Q: The target is an integral membrane protein from Actinomycetes, possibly just one domain of it: MPPEKKTLIPRPVTPRAHGLVDYALLGVWAGVPRLLGLPRRVRTVFQVMGLAQVGLNAVTDQPYALRRLVPFRVHGEIEKYSGPLYIVLPLVVGAWRDPRSRAFHLVFGAVLLTNFNLTNWWDSPTES

The starting binder is a nanobody: QVQLQESGGGLVQAGGSLRLSCAVSGSISIIYVVDWYRQAPGKQRELVASLLFTGSTAYADSVKGRFTITRDNAKNTVYLQMNSLKPEDTAVYYCHAHVSGRGRLFGYDSYWGQGTQVTVSS

The predicted pose of the binder on its target:
Amino acid sequence: MPPEKKTLIPRPVTPRAHGLVDYALLGVWAGVPRLLGLPRRVRTVFQVMGLAQVGLNAVTDQPYALRRLVPFRVHGEIEKYSGPLYIVLPLVVGAWRDPRSRAFHLVFGAVLLTNFNLTNWWDSPTES
Amino acid sequence: QVQLQESGGGLVQAGGSLRLSCAVSGSISIIYVVDWYRQAPGKQRELVASLLFTGSTAYADSVKGRFTITRDNAKNTVYLQMNSLKPEDTAVYYCHAHVSGRGRLFGYDSYWGQGTQVTVSS
Repeated sequence: MPPEKKTLIPRPVTPRAHGLVDYALLGVWAGVPRLLGLPRRVRTVFQVMGLAQVGLNAVTDQPYALRRLVPFRVHGEIEKYSGPLYIVLPLVVGAWRDPRSRAFHLVFGAVLLTNFNLTNWWDSPTES
Repeated sequence: QVQLQESGGGLVQAGGSLRLSCAVSGSISIIYVVDWYRQAPGKQRELVASLLFTGSTAYADSVKGRFTITRDNAKNTVYLQMNSLKPEDTAVYYCHAHVSGRGRLFGYDSYWGQGTQVTVSS
């Protein structure tokens, strides 16, 4: 008797892939705003958010962790609350007054939402 | 140092209900995550329900609307209320937790219970 189940929403992003994307976000957030010449206030916000995300990822139980202090599902719980904050903070510093900052924020938001919503938070970090 | 003990399993007719308990004992600072897994004969163990220390819950699609996970913080006990049981729910149910013990500065360890049998007859 096969188990039930079906899943209507595919979640192809493994803990390994999610962790890798989180580390890549720092590189993008630290580098790309500077290359685009975004205003200093906007650049600083993205850099701080990138450092915070890398710091969390580095202590999350996933294959690329420096220390495994936080369970992967707790990482997802934190992102549930931090995601909206990462969306709102660039708006508060006026990112949408500058067309390049607006475009970067839209792309960043899409990546953030995609990574979060497609991640399989049920997967074990020690399995691929 | 930390132990998980499941209870509440048994035999029940289809459509019936059971409440499983997972008591967490030992030198405990914080319980970050408590999961219920189940494993039917010949099948891989699957995650059924999860409760995080924030109160957030998640359920496998096959049990949504029928199973409810709750916690009694005073007793360090997590419950799985299973309603509208089906023969397909027959399995050994395991409690699993991520726990930080007293005296531990950082991190957590994983612990498993020994399991409790749930059998749903038609």

Where do they meet?

A: The binder's CDR2 loop lies against a target helix carrying Arg73, Val74 and Glu77, and binder Asp35 forms a salt bridge with that arginine. CDR3 covers target loop residues Asp61 and Leu69 to Pro71, while binder Leu47, Ser50 and Ala58 meet target Trp122. Numbering is sequential along each chain, with no antibody scheme. Nothing here is measured; both structures and outcomes are computed predictions. Each step modifies the parent, the best design so far.

Q: Say we engineer in arginine in place of Leu52, which rests on target Glu77, and methionine in place of Tyr59, which grazes target Trp122. Gain, loss, or no real change in binding?

A: A predicted loss, so the parent stays. The variant has no reliable pose, so its contacts cannot explain why. A positive charge near a glutamate is apparently no guarantee of improvement.

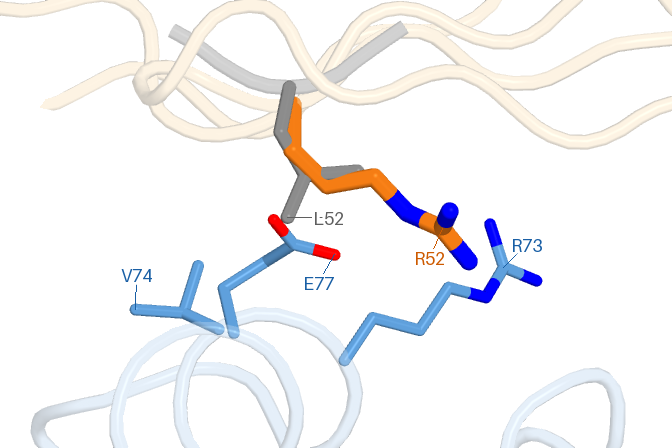
Arginine (orange) in place of Leu52 (gray), with target Arg73, Val74 and Glu77 in blue. Each close-up shows one of several predicted models, with close polar atoms joined by dashes; the text goes by what most predictions agree on, which may be fewer bonds.

Q: Binder Ser56 hydrogen-bonds to target Glu77. Binder Tyr108 does so to target Asp61 and lies across Leu69, Val70 and Pro71. What does arginine in place of each do to affinity?

A: Lowers it, by prediction, and neither is kept. The placement is uncertain, but a flexible, charged side chain may be a poor substitute for a ring on that nonpolar loop.

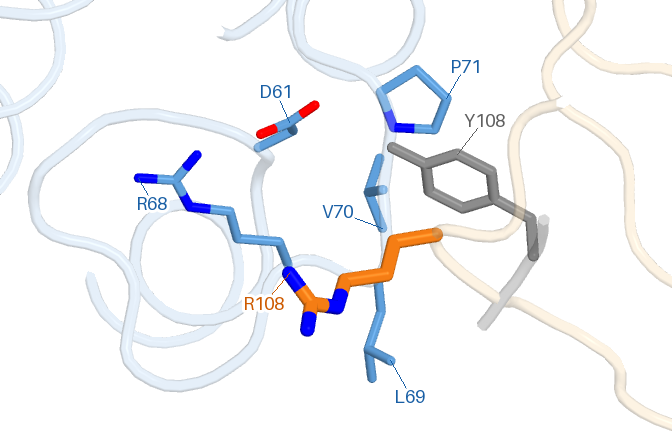
Arginine in place of Tyr108, with target Asp61 and Arg68 to Pro71.

Q: Binder Phe53 touches target Val74, and binder Ala58 touches target Trp122. Would I regret ordering arginine in place of Phe53 with isoleucine in place of Ala58?

A: Probably; predicted binding gets worse, and the parent stands. No dependable pose emerges, and either change could be responsible.

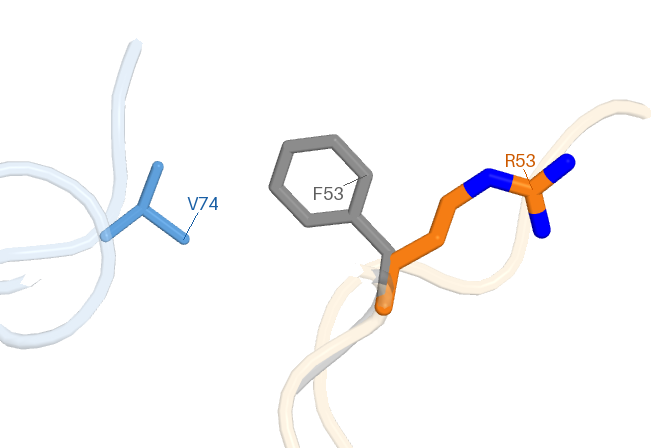
Arginine in place of Phe53, overlaid on the parent's pose beside target Val74.

Q: Tell me plainly whether tyrosine in place of Leu52 with proline in place of Ser56 helps or harms binding. Both old residues contact target Glu77.

A: Harms, in the prediction, so both are dropped. The new contacts are unclear, though proline has neither a hydroxyl nor a backbone NH to offer the glutamate, which may matter.

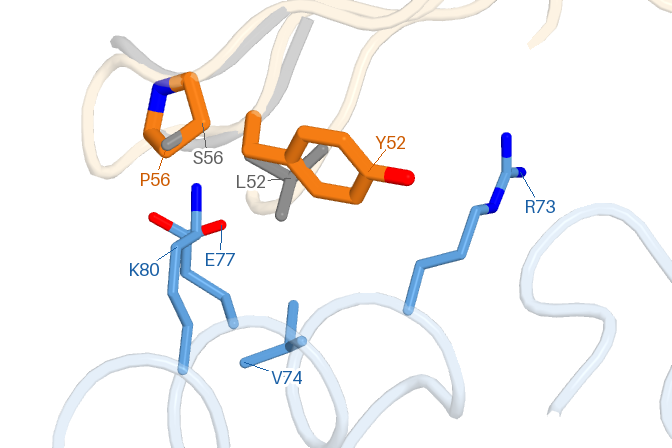
Tyrosine in place of Leu52 and proline in place of Ser56, overlaid on the parent's pose near target Arg73, Glu77 and Lys80.

Q: Say we put tryptophan in place of Tyr32, which sits on target Pro71, and tyrosine in place of Thr54, which touches and hydrogen-bonds to target Glu77. Gain, loss, or no real change?

A: A predicted gain, and this becomes the parent. The pose shifts: Trp32 covers target Val70, Pro71 and Val74, while Tyr54 lies along target Val74, Glu77, Ile78 and Tyr81. The backbone of binder residues 53 to 56 now hydrogen-bonds to Glu77. Broader nonpolar contact and a loop cradling the carboxylate probably both contribute, though this step cannot divide the credit between the changes.

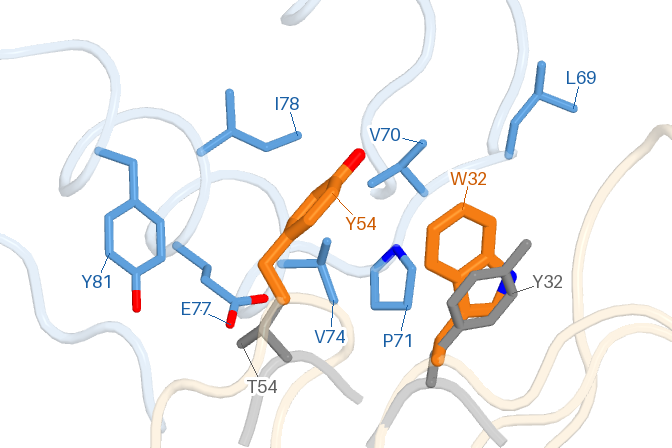
Tryptophan in place of Tyr32 and tyrosine in place of Thr54, with target Pro71, Val74, Glu77, Ile78 and Tyr81.

Q: What happens to affinity with threonine back in place of Tyr54, on that helix, and leucine in place of Gly101, which has no lasting target contact?

A: Computed affinity falls, so Tyr54 and Gly101 stay. In a shifted pose, Thr54 touches only target Glu77, and Leu101 finds no steady partner. Binder Ser56 gains a hydrogen bond to target Lys80, but binder Phe53 loses its backbone bond to Glu77, and binder Val33 and Leu52 lose some packing. This suggests the ring at 54 helps seat the loop.

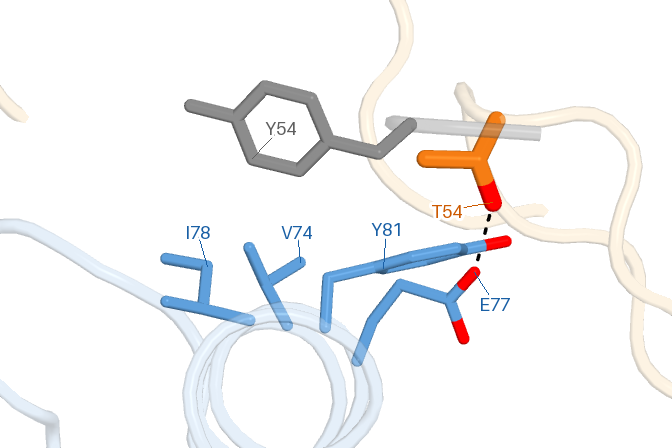
Threonine in place of Tyr54, with target Val74, Glu77, Ile78 and Tyr81.

Q: Would I regret ordering glutamine in place of Val33 and lysine in place of Tyr108? Both old residues touch target Pro71, and the tyrosine also holds target Asp61, Leu69 and Val70.

A: Probably; predicted binding gets much worse, and the parent stays. There is no trustworthy pose, but both changes bring more polar groups to a largely nonpolar patch, a plausible cost.

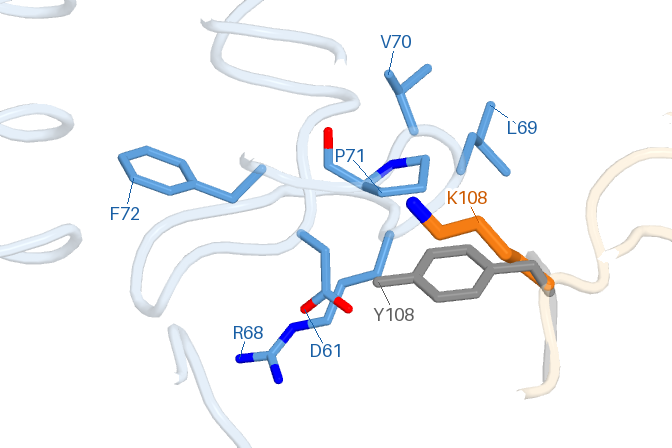
Lysine in place of Tyr108, overlaid on the parent's pose near target Asp61 and Arg68 to Phe72.

Q: Binder Phe53 leans on target Val74, its backbone bonded to target Glu77. Does tyrosine in place of Phe53 help or harm?

A: It helps predicted binding, and Tyr53 is carried forward. The contacts are the same, so they do not explain the gain.

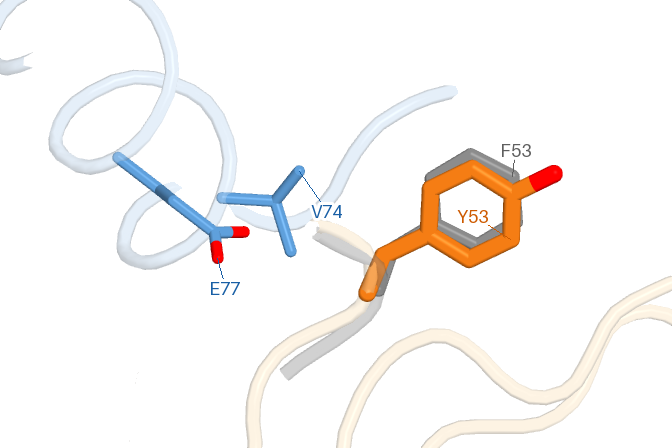
Tyrosine in place of Phe53, with target Val74 and Glu77.

Q: Say we put glycine in place of Tyr54, now on target Val74, Glu77 and Ile78, and phenylalanine in place of Tyr108, the partner of target Asp61. Gain, loss, or no real change?

A: A large predicted loss, so both tyrosines remain. The variant cannot be placed with confidence. Glycine removes the ring on the helix, and phenylalanine lacks the hydroxyl to bond with Asp61; either could account for it.

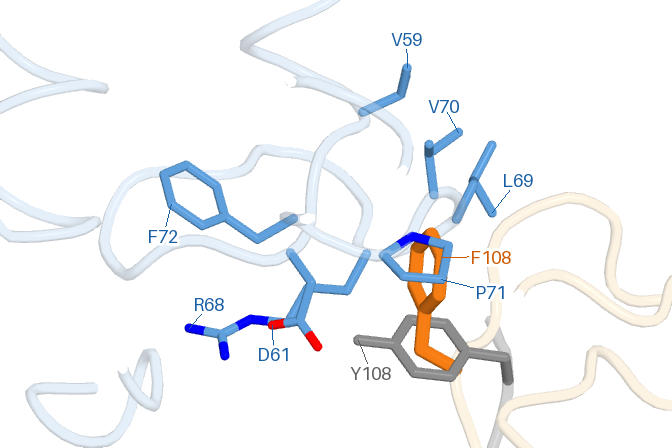
Phenylalanine in place of Tyr108, overlaid on the parent's pose near target Asp61, Leu69, Val70 and Pro71.

Q: Binder Ser56 hydrogen-bonds to target Glu77 through both backbone and side chain. Tell me what glycine in place of Ser56 does to affinity.

A: Lowers it sharply, as modelled, so serine stays. No clear pose remains, but this time a single change is responsible. Glycine removes the hydroxyl and may also loosen the loop around Glu77.

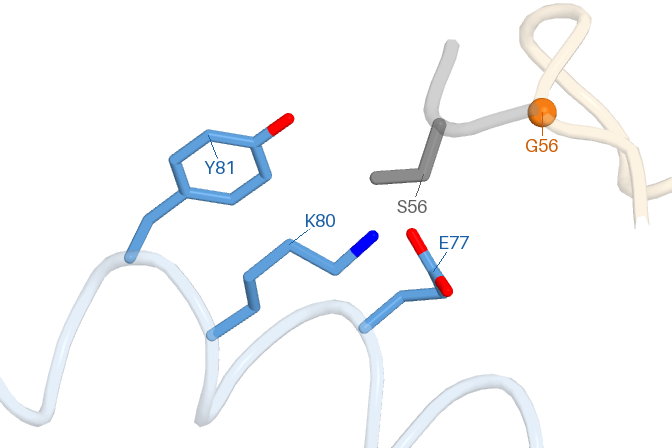
Glycine in place of Ser56, with target Glu77, Lys80 and Tyr81.

Q: Would I regret tyrosine in place of Leu52, which rests on target Arg73 and Glu77, with leucine in place of Phe106, which rests on target Leu69?

A: Probably; expected binding is far worse, and neither is kept. Tyr52 adds a hydrogen bond to Arg73 and reaches target Val74, but binder Tyr53 and Tyr54 lose that valine, and Tyr53 loses its backbone bond to Glu77. Leu106 only brushes Leu69. The bulkier residue at 52 may gain its contacts by displacing its neighbours.

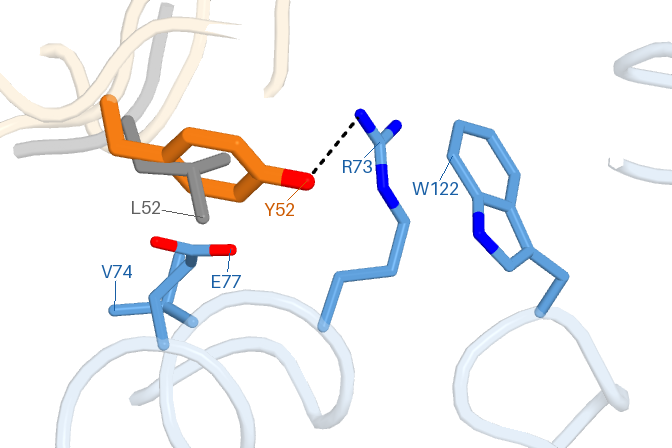
Tyrosine in place of Leu52, with target Arg73, Val74, Glu77 and Trp122.

Q: Binder Gly55 makes a backbone bond to target Glu77, and binder Gly107 skims target Arg68 and Leu69. Does alanine in place of Gly55 with isoleucine in place of Gly107 help or harm?

A: It harms predicted binding badly, so the parent holds. Without a settled pose the cause is uncertain, but either site may need glycine's small size or backbone freedom.

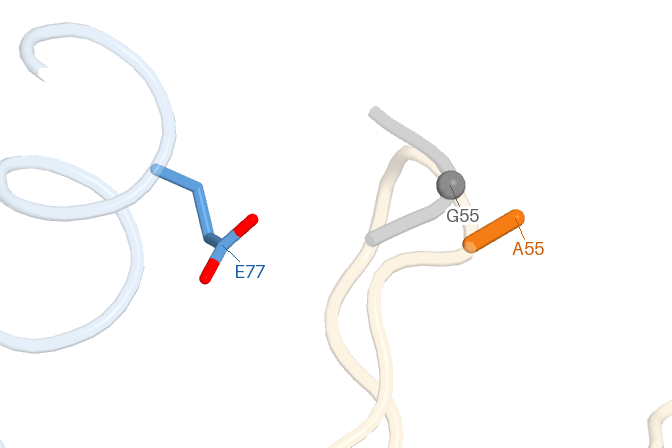
Alanine in place of Gly55, with target Glu77.

Q: Say we engineer in lysine in place of Leu52 and arginine in place of Ser56, both currently against target Glu77. Gain, loss, or no real change?

A: A large computed loss, and both are discarded. No convincing pose appears. The serine hydroxyl is gone, and target Arg73 and Lys80, which flank the glutamate, may repel the added positive charges.

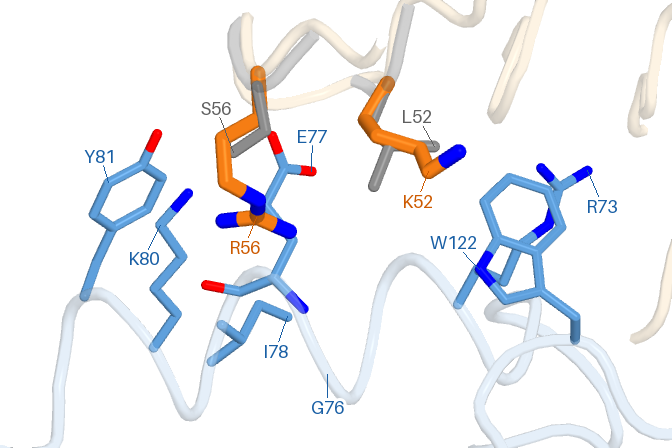
Lysine in place of Leu52 and arginine in place of Ser56, overlaid on the parent's pose near target Arg73, Glu77 and Lys80.

Q: Binder Tyr53 contacts target Val74 and Glu77, and binder Phe106 contacts target Leu69. What does arginine in place of Tyr53 with isoleucine in place of Phe106 do to affinity?

A: Raises it, by prediction, giving a new parent. Arg53 keeps the Val74 contact and the backbone bond to Glu77, while Ile106 just grazes target Arg68 and Leu69. Binder Ala58 now touches target Met1, and the binder's own Asp61 nears the like-charged target Glu4. None of this clearly explains the gain. Arg53 also appears in an earlier losing pair, so its partner change or the surrounding loop probably matters.

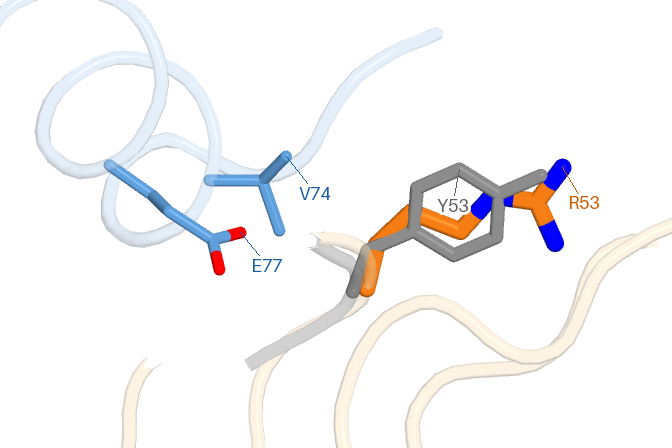
Arginine in place of Tyr53, with target Val74 and Glu77.

Q: Binder Val33 now only just reaches target Arg73 and Val74. Is isoleucine in place of Val33 something I'd regret ordering?

A: Not really; predicted binding is about the same, and the parent stays. Ile33 settles against target Pro71, Arg73 and Val74, but the binder's approaches to target Met1 and Glu4 disappear. The effects may cancel.

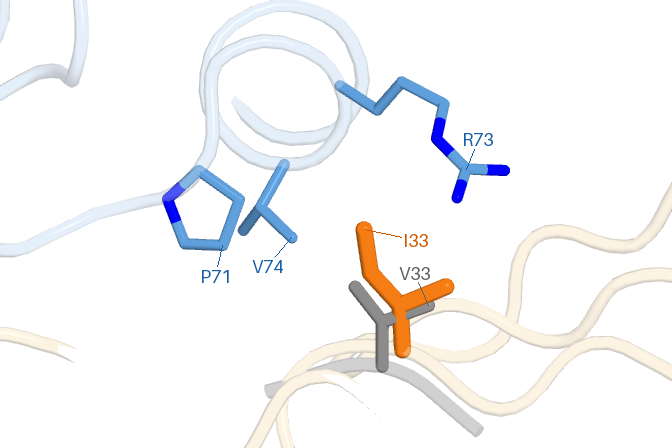
Isoleucine in place of Val33, with target Pro71, Arg73 and Val74.

Q: Take phenylalanine in place of Arg53, which contacts target Val74 and Glu77, with serine in place of Gly107, lightly touching target Arg68 and Leu69. Plainly, does that help or harm?

A: It harms modelled binding greatly, and neither is kept. The pose is unresolved. Since earlier parents accommodate Phe53, and both pairs that replace Gly107 fare very poorly, suspicion falls on losing the glycine, though no step isolates it.

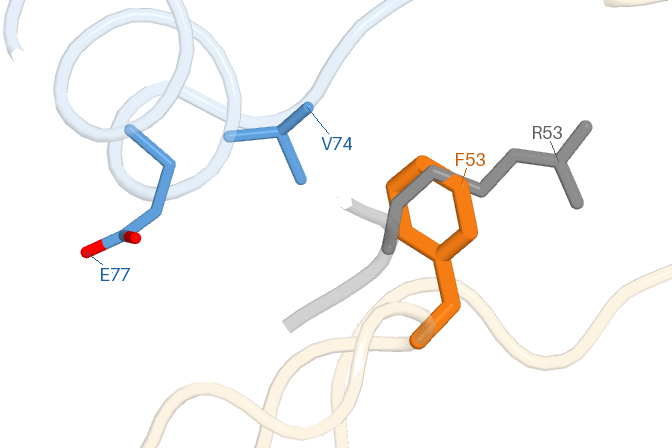
Phenylalanine in place of Arg53, with target Val74 and Glu77.

Q: Which design comes out best overall?

A: The one carrying Trp32, Arg53, Tyr54 and Ile106. It is predicted to bind far better than the start, with moderate confidence in its interface. Its sequence is: QVQLQESGGGLVQAGGSLRLSCAVSGSISIIWVVDWYRQAPGKQRELVASLLRYGSTAYADSVKGRFTITRDNAKNTVYLQMNSLKPEDTAVYYCHAHVSGRGRLIGYDSYWGQGTQVTVSS

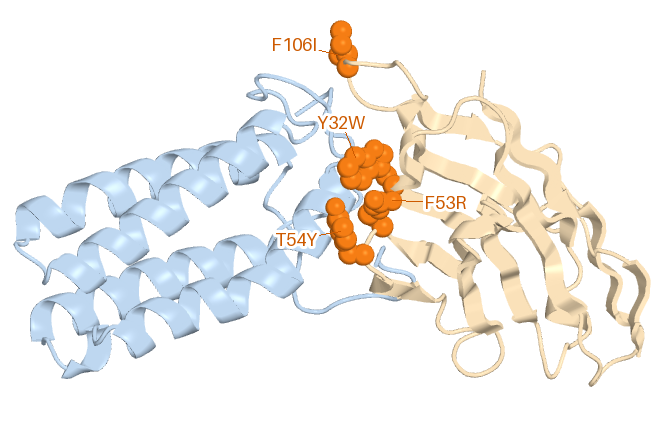
The final complex, target pale blue and binder pale orange, with side chains that differ from the start as orange spheres.

Q: So what does this target want from a binder?

A: The predictions favor a CDR2 whose backbone from 53 to 56 wraps target Glu77, with serine at 56 adding its hydroxyl. They favor large aromatic rings on the nonpolar surface: binder Trp32 over target Val70, Pro71 and Val74, binder Tyr54 along the helix, and binder Tyr108 on the loop, bonded to target Asp61. Binder Asp35 and Ser50 supply polar partners for target Arg73, though neither is varied. Position 53 is more permissive, taking tyrosine or, alongside Ile106, arginine.

The clearest thing to avoid is losing binder Ser56. On the weaker evidence of paired changes, the predictions also disfavor replacing the binder's Tyr54 or Tyr108, putting an aromatic or positive residue in place of Leu52, and adding side chains at Gly55 or Gly107.